Fitting a nanobody to a YcgL domain

How do you grip a surface that mixes acidic and basic side chains with leucines, aromatic rings and exposed loop backbone? Its greasy parts gain from being covered, but its polar groups need new partners when they lose their water. That was the problem posed by our target, the YcgL domain-containing protein KDI36_19615 from Gammaproteobacteria.

The target sequence was: MSRILCDVYKSSIKADLYIYVNRAEGLDRVPEALLKQFGSPALALTFELHAERRMAREDPAVVMQNLAAHGYHLQLPPADTWHG

The starting nanobody was: EVQLVESGGGVVQPGGSLRLSCAASGSIFSASVMAWYRQAPGKQRELVALITPGGETLSADSVKGRFTISRVNAKDTVYLQMNSLRPEDTALYYCYMGRRTRSGSYEYWGQGTLVTVSS

Predicted structure:
């Protein structure tokens, strides 16, 4: 059972836009084009992520898969999420 | 070597539609952020729409509700469906592929495809 220390950054320019990263890597694997959409990203939350973690809006397994595959997971705003 | 080849540009009347395609070479497409940028004469290049490897999309406010970015990883291809076109959308549209690792950032650009919206 793998466990990840997960940091969540909030966009300063787009409401309710968050990016999840493995703390060990931070934002190092987030492409510059995507980082620009966050302006000055601010750390909003740190938590321990594992497959049984209860999360209100995200599937923990999908988050873990994205962190492993490319180093981040993008959480879109809930009310107007047809493409961002 | 990565190459990005855009197609689908052309001349269309206001209110019309176009679909841009960008075919990528190389094994890194599925792990990359894909995007469309545009540059009108005398203006700086601007992001139009972006799609993550996971399928999450972001769009510029000026095109929200009119343009849709999508990707088909099996074809190494990204698309931009452009509806309700306006003269202000006239620009050279560039395909972008970006990936960042601990060792560096890798960015690739297509040569661009021209979209002209005029009556």

All structures and binding effects were computed, and none was measured. Numbering runs sequentially along each chain, with no antibody scheme. Each mutant was made from, and compared with, the best binder so far, which I'll call the parent.

1. We began with Pro53Asn+Gly54Lys+Tyr96Leu. In CDR2, Pro53 rested against target His70 and Gly54 grazed it, while Tyr96 in CDR3 met target Ala33. Predicted binding worsened greatly, and no reliable pose emerged. Losing proline's rigidity or tyrosine's bulk could have mattered, but the three changes could not be separated.

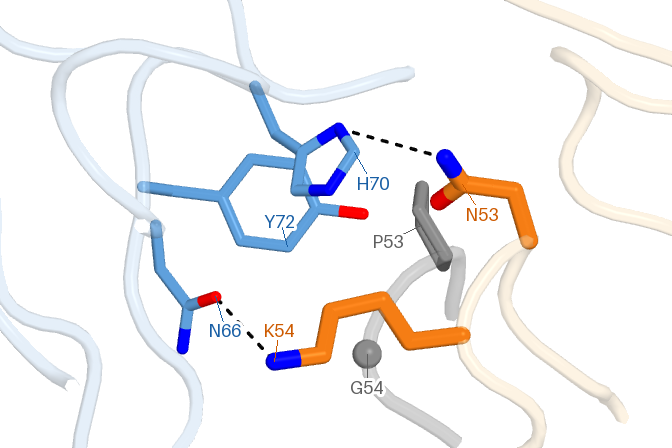
Pro53Asn+Gly54Lys, with old side chains in gray, new ones in orange, and target Asn66, His70 and Tyr72 in blue. The close-ups each come from a single predicted structure, whose polar contacts are dashed; the text counts only contacts that most of the models share.

2. Arg100Lys changed a CDR3 residue that lay along target Asp28 to Pro31, hydrogen-bonded to the Asp28 and Val30 backbone, and formed a salt bridge with Glu32. This mutant was predicted to bind about as strongly as before. Lysine kept the packing and salt bridge without the hydrogen bonds, suggesting that a long, positive side chain sufficed. The parent stayed.

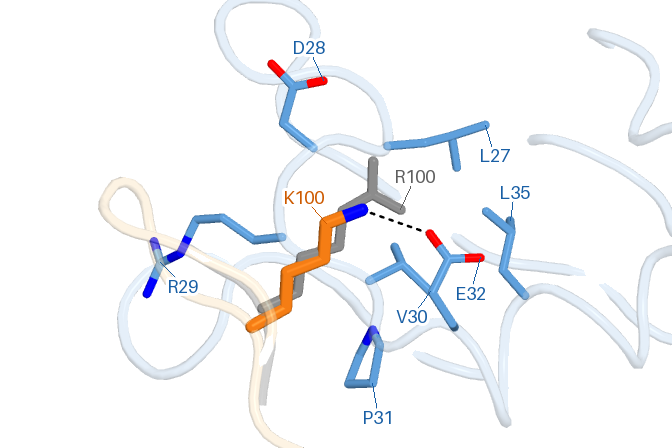
Arg100Lys beside target Asp28, Arg29, Val30, Pro31 and Glu32.

3. Ser32Ala removed a CDR1 hydroxyl that had no lasting target contact. The computed verdict was neutral, and the change was not kept. Alanine found no partner either. Elsewhere, binder Leu58 reached target Leu76, and binder Arg102 drew near the similarly charged target Arg29.

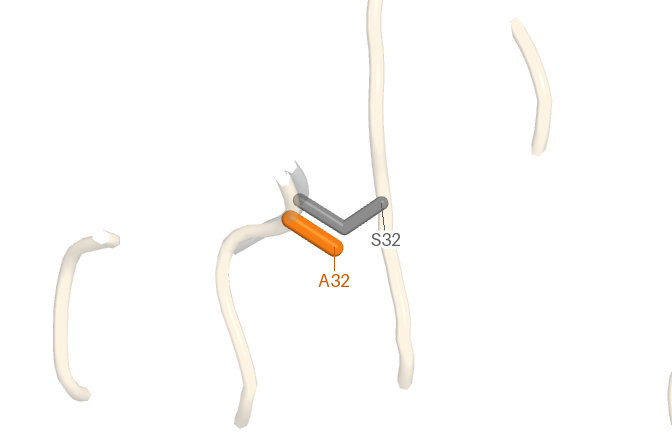
Ser32Ala, with no target residue near enough to draw.

4. Gly98Ser added a small side chain where CDR3 brushed target Pro31. Predicted affinity was essentially unaltered, so glycine stayed. Serine also just brushed Pro31, while binder Arg100 lost its salt bridge to target Glu32, apparently a tolerable loss.

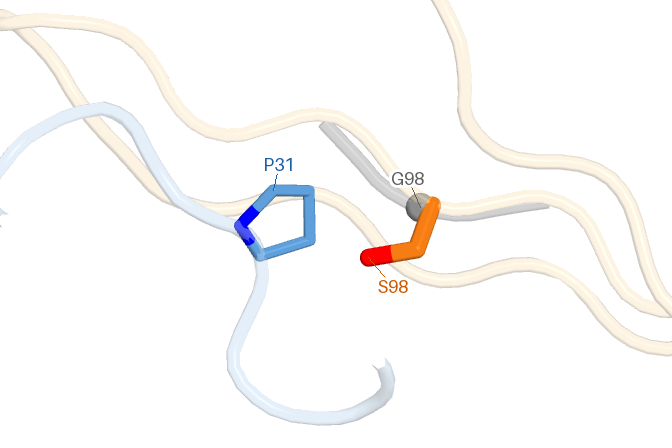
Gly98Ser next to target Pro31.

5. Leu50Pro+Pro53Ile+Tyr96Ala altered three packing residues: Leu50 in CDR2 covered target Ala33 and Leu34, Pro53 met His70, and Tyr96 met Ala33. Modelled binding fell sharply, with no dependable pose. Proline may have distorted the backbone at position 50, though either accompanying change could have contributed.

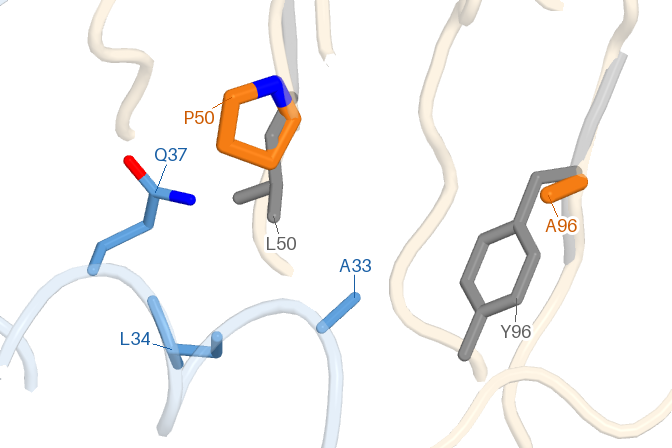
Leu50Pro+Tyr96Ala laid onto the parent's pose, near target Ala33, Leu34 and Gln37.

6. Arg99Gly removed a CDR3 side chain at a position that only skimmed target Pro31. The mutant was expected to bind more weakly. Glycine still skimmed Pro31, but neighboring Arg100 lost both its hydrogen bond to target Val30 and its salt bridge to Glu32. Perhaps glycine loosened the loop.

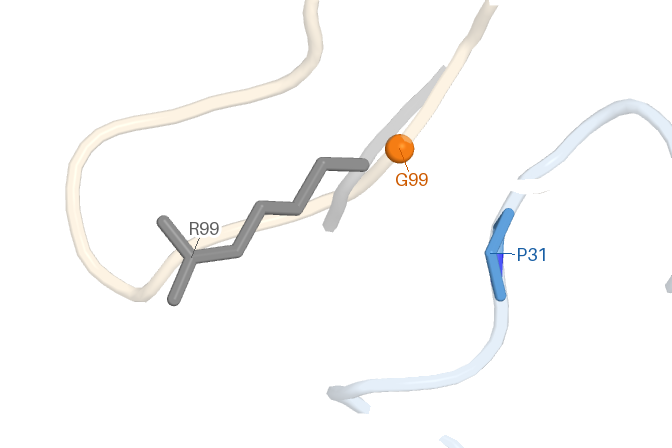
Arg99Gly next to target Pro31.

7. Arg100Ser+Arg102Ser replaced two CDR3 arginines, the first lying along the target loop and pairing with Glu32, the second pairing with target Glu25. The prediction was unfavorable. Ser100 touched only target Arg29, and Ser102 had no stable partner. Serines probably lacked the reach and charge for this largely acidic patch.

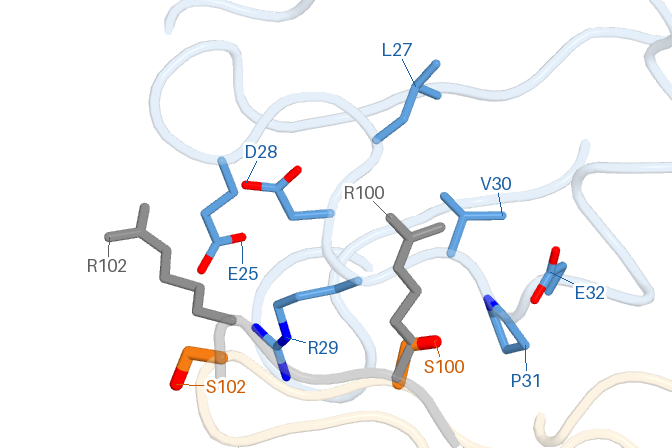
Arg100Ser+Arg102Ser with target Glu25 and Leu27 through Glu32.

8. Tyr96Val+Glu107Tyr changed both ends of CDR3, where Tyr96 leaned on target Ala33 and Glu107 lightly touched target Glu32. Predicted affinity was severely compromised, and the binder could not be placed reliably. Suspicion fell on losing Tyr96 again, although it had not been changed alone.

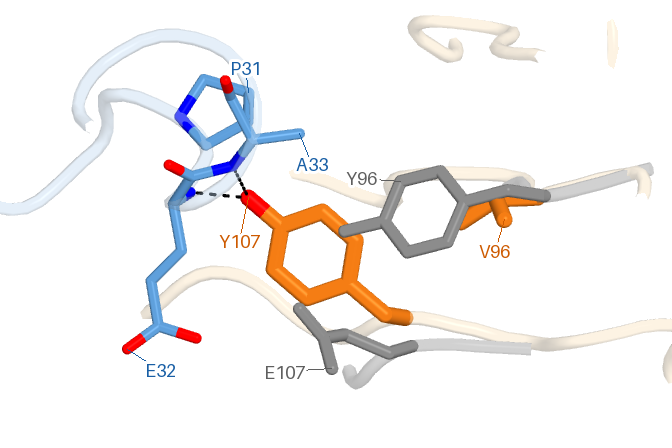
Tyr96Val+Glu107Tyr near target Pro31, Glu32 and Ala33.

9. Leu58Trp+Arg99Gly enlarged a CDR2 residue lying against target Leu17 and Gln37, and revisited the glycine near target Pro31. Predicted binding improved, making this the new parent. Trp58 kept Gln37 and engaged the target's tail at Trp82, His83 and Gly84. Binder Ser59 made backbone-to-backbone hydrogen bonds with Trp82 and Gly84, and binder Leu50 traded target Leu34 for Trp82. Binder Arg100 suffered the same losses as with Arg99Gly alone. Since that change had hurt by itself, the gain probably came from tryptophan's broad ring supporting the tail.

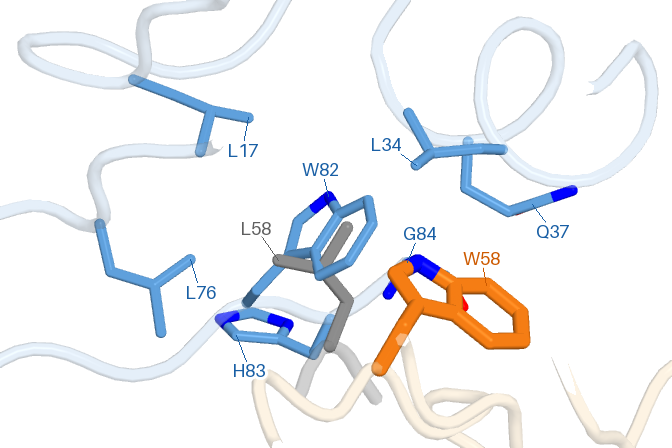
Leu58Trp among target Leu17, Gln37, Trp82, His83 and Gly84.

10. Glu56Val+Trp58Asn replaced that tail-contacting tryptophan and a CDR2 glutamate lying across target Leu74 and Leu76. This mutant was predicted to bind far more weakly, and had no trustworthy pose. Small, polar asparagine plausibly offered the tail too little surface, though valine's share was unknown.

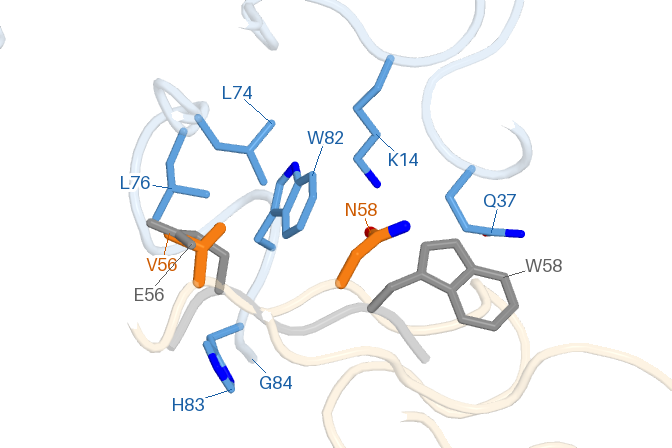
Glu56Val+Trp58Asn with target Gln37, Leu74, Leu76 and Trp82 through Gly84.

11. Glu56Leu+Trp58Met put hydrophobic residues at the same positions, facing the target's leucine pair and tail. The computed verdict was strongly unfavorable, again without a reliable pose. Greasiness alone seemed insufficient: the ring at 58, the polar tip at 56, or both may have been needed.

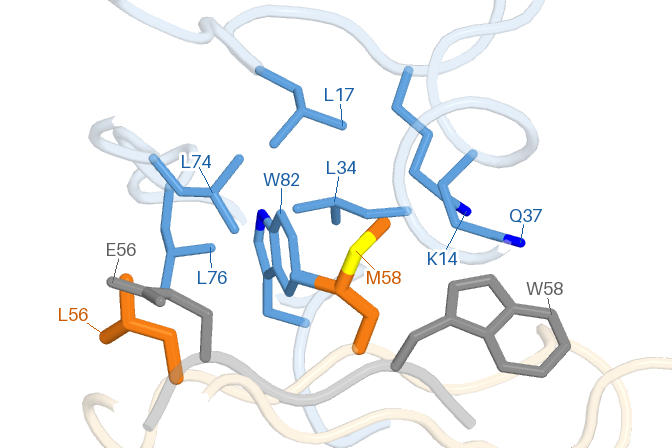
Glu56Leu+Trp58Met near target Gln37, Leu74, Leu76 and Trp82.

12. Glu56Gln removed the charge lying over target Leu74 and Leu76. Expected affinity was about the same, and the parent stood. Glutamine kept both contacts and added a hydrogen bond to the Leu74 backbone, which perhaps only repaid the cost of displacing water.

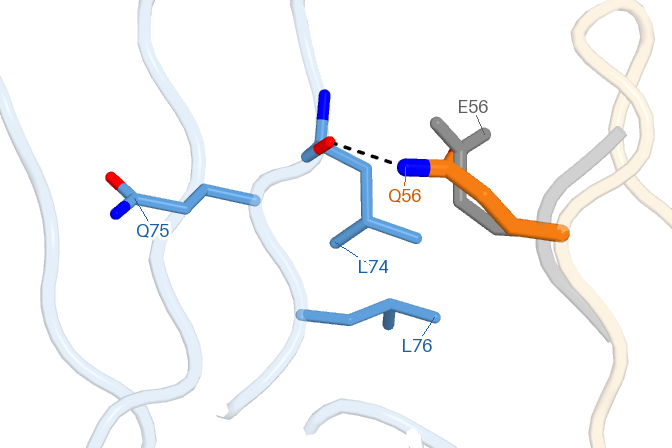
Glu56Gln beside target Leu74, Gln75 and Leu76.

13. Tyr96Asn changed only the tyrosine resting on target Ala33. Predicted binding worsened drastically, leaving no credible pose. This fitted the earlier mutants carrying leucine, alanine or valine there. The modest contact hardly explained such a loss, so the ring may also have supported the binder's own structure.

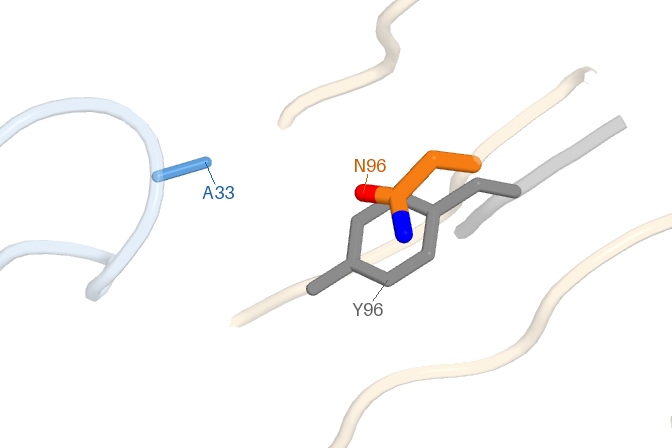
Tyr96Asn next to target Ala33.

14. Gly98Asn placed an amide at a CDR3 position with no persistent target contact in this parent. The mutant was predicted to bind more strongly and became the parent. Asn98 sat against target Ala33 and hydrogen-bonded to the Glu32 and Ala33 backbone, probably reaching groups that the shorter serine had missed in the earlier parent. Binder Thr52 gained target Leu34, while binder Arg100 stopped packing against target Asp28. Binder Tyr96 left Ala33, another hint that its value lay beyond that contact.

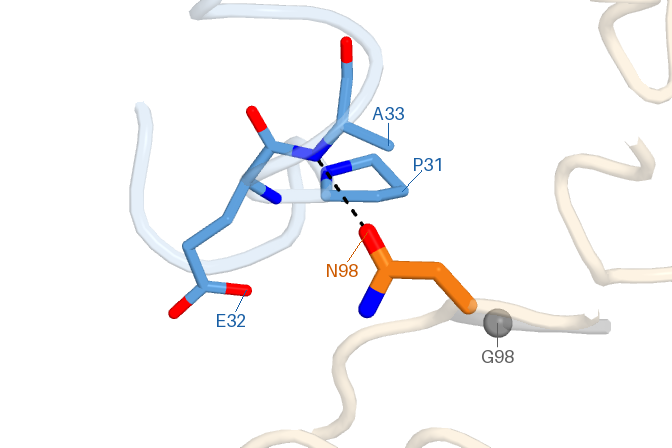
Gly98Asn with target Pro31, Glu32 and Ala33.

15. Gly54Pro+Glu56Gln+Ser59Asp reworked CDR2, where Gly54 had no regular partner, Glu56 covered the target's leucine pair, and Ser59 held the tail's backbone. The prediction was favorable, and all three were carried forward. Pro54 grazed target Asn66 and His70, Gln56 bonded to the target Leu74 backbone, and Asp59 preserved the tail bonds, while binder Thr52 eased off target Leu34. Glu56Gln had been neutral earlier, so proline's stiffness or aspartate's charge may have helped, but neither was isolated.

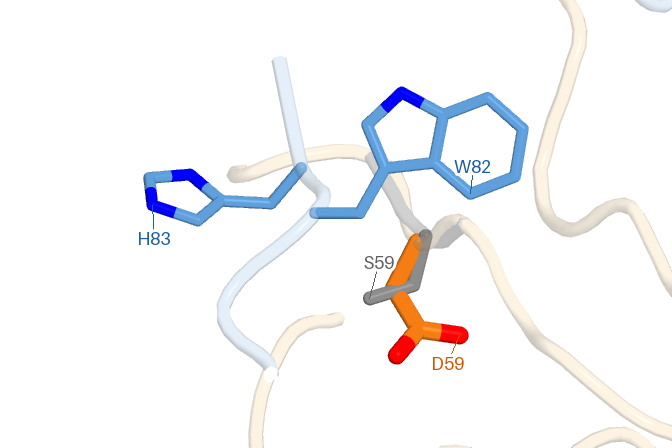
Ser59Asp beside target Trp82 and His83.

16. Thr52Asp+Arg102Lys changed a CDR2 threonine in light contact with target Leu34, Leu74 and Trp82, and the arginine paired with target Glu25. Computed affinity was badly compromised. Asp52 hydrogen-bonded to target Tyr72, but Lys102 held no partner, and binder Val33, Leu50 and Pro53 lost target Leu34, Trp82 and His70, respectively. A charge in hydrophobic surroundings, the missing salt bridge, or both could have been responsible.

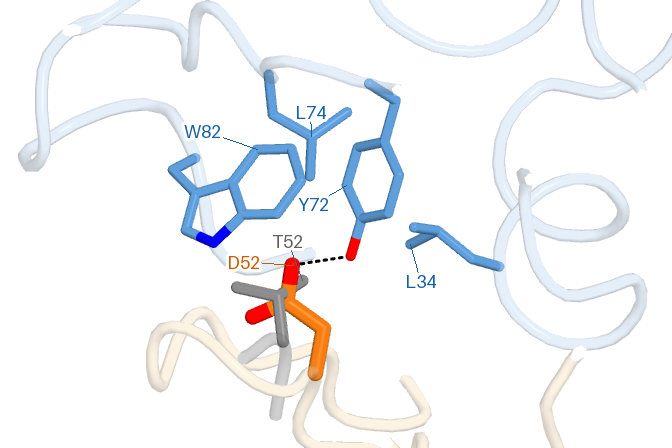
Thr52Asp among target Leu34, Tyr72, Leu74 and Trp82.

The best design was therefore mutant 15, carrying Gly54Pro+Glu56Gln+Leu58Trp+Ser59Asp+Gly98Asn+Arg99Gly. It was predicted to bind far better than the start, with a confidently modelled interface.

Its sequence was: EVQLVESGGGVVQPGGSLRLSCAASGSIFSASVMAWYRQAPGKQRELVALITPPGQTWDADSVKGRFTISRVNAKDTVYLQMNSLRPEDTALYYCYMNGRTRSGSYEYWGQGTLVTVSS

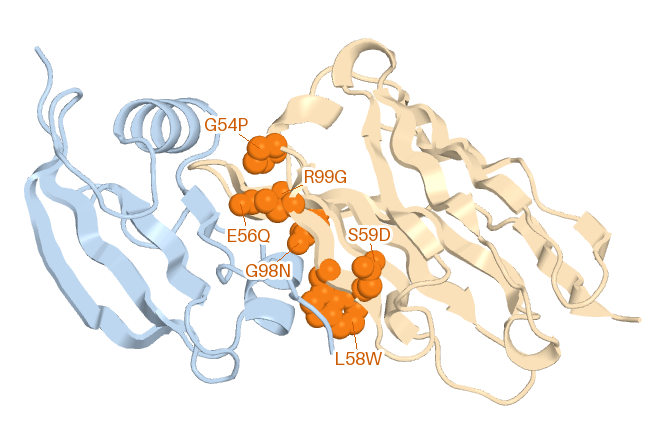
The final complex, with the target pale blue, the binder pale orange, and side chains differing from the start as orange spheres.

So what did this target want? At its tail, the predictions favored a broad aromatic ring at binder position 58, backbone pairing at 59, and hydrogen bonds from framework Asp61 and Lys64. They favored glutamine or glutamate at 56 over the target's leucine pair, and asparagine at 98 against its helix backbone. Long, positive side chains at 100 and 102 suited target Glu32 and Glu25, and both salt bridges appeared in the final model. Binder Val33, Leu47, Leu50 and Pro53 supplied nonpolar packing.

Above all, the predictions argued against replacing binder Tyr96, and Arg99Gly was unfavorable alone despite being carried along. Less certainly, because those changes came in combinations, they discouraged shrinking Trp58, shortening both arginines at 100 and 102, or putting a negative charge at position 52.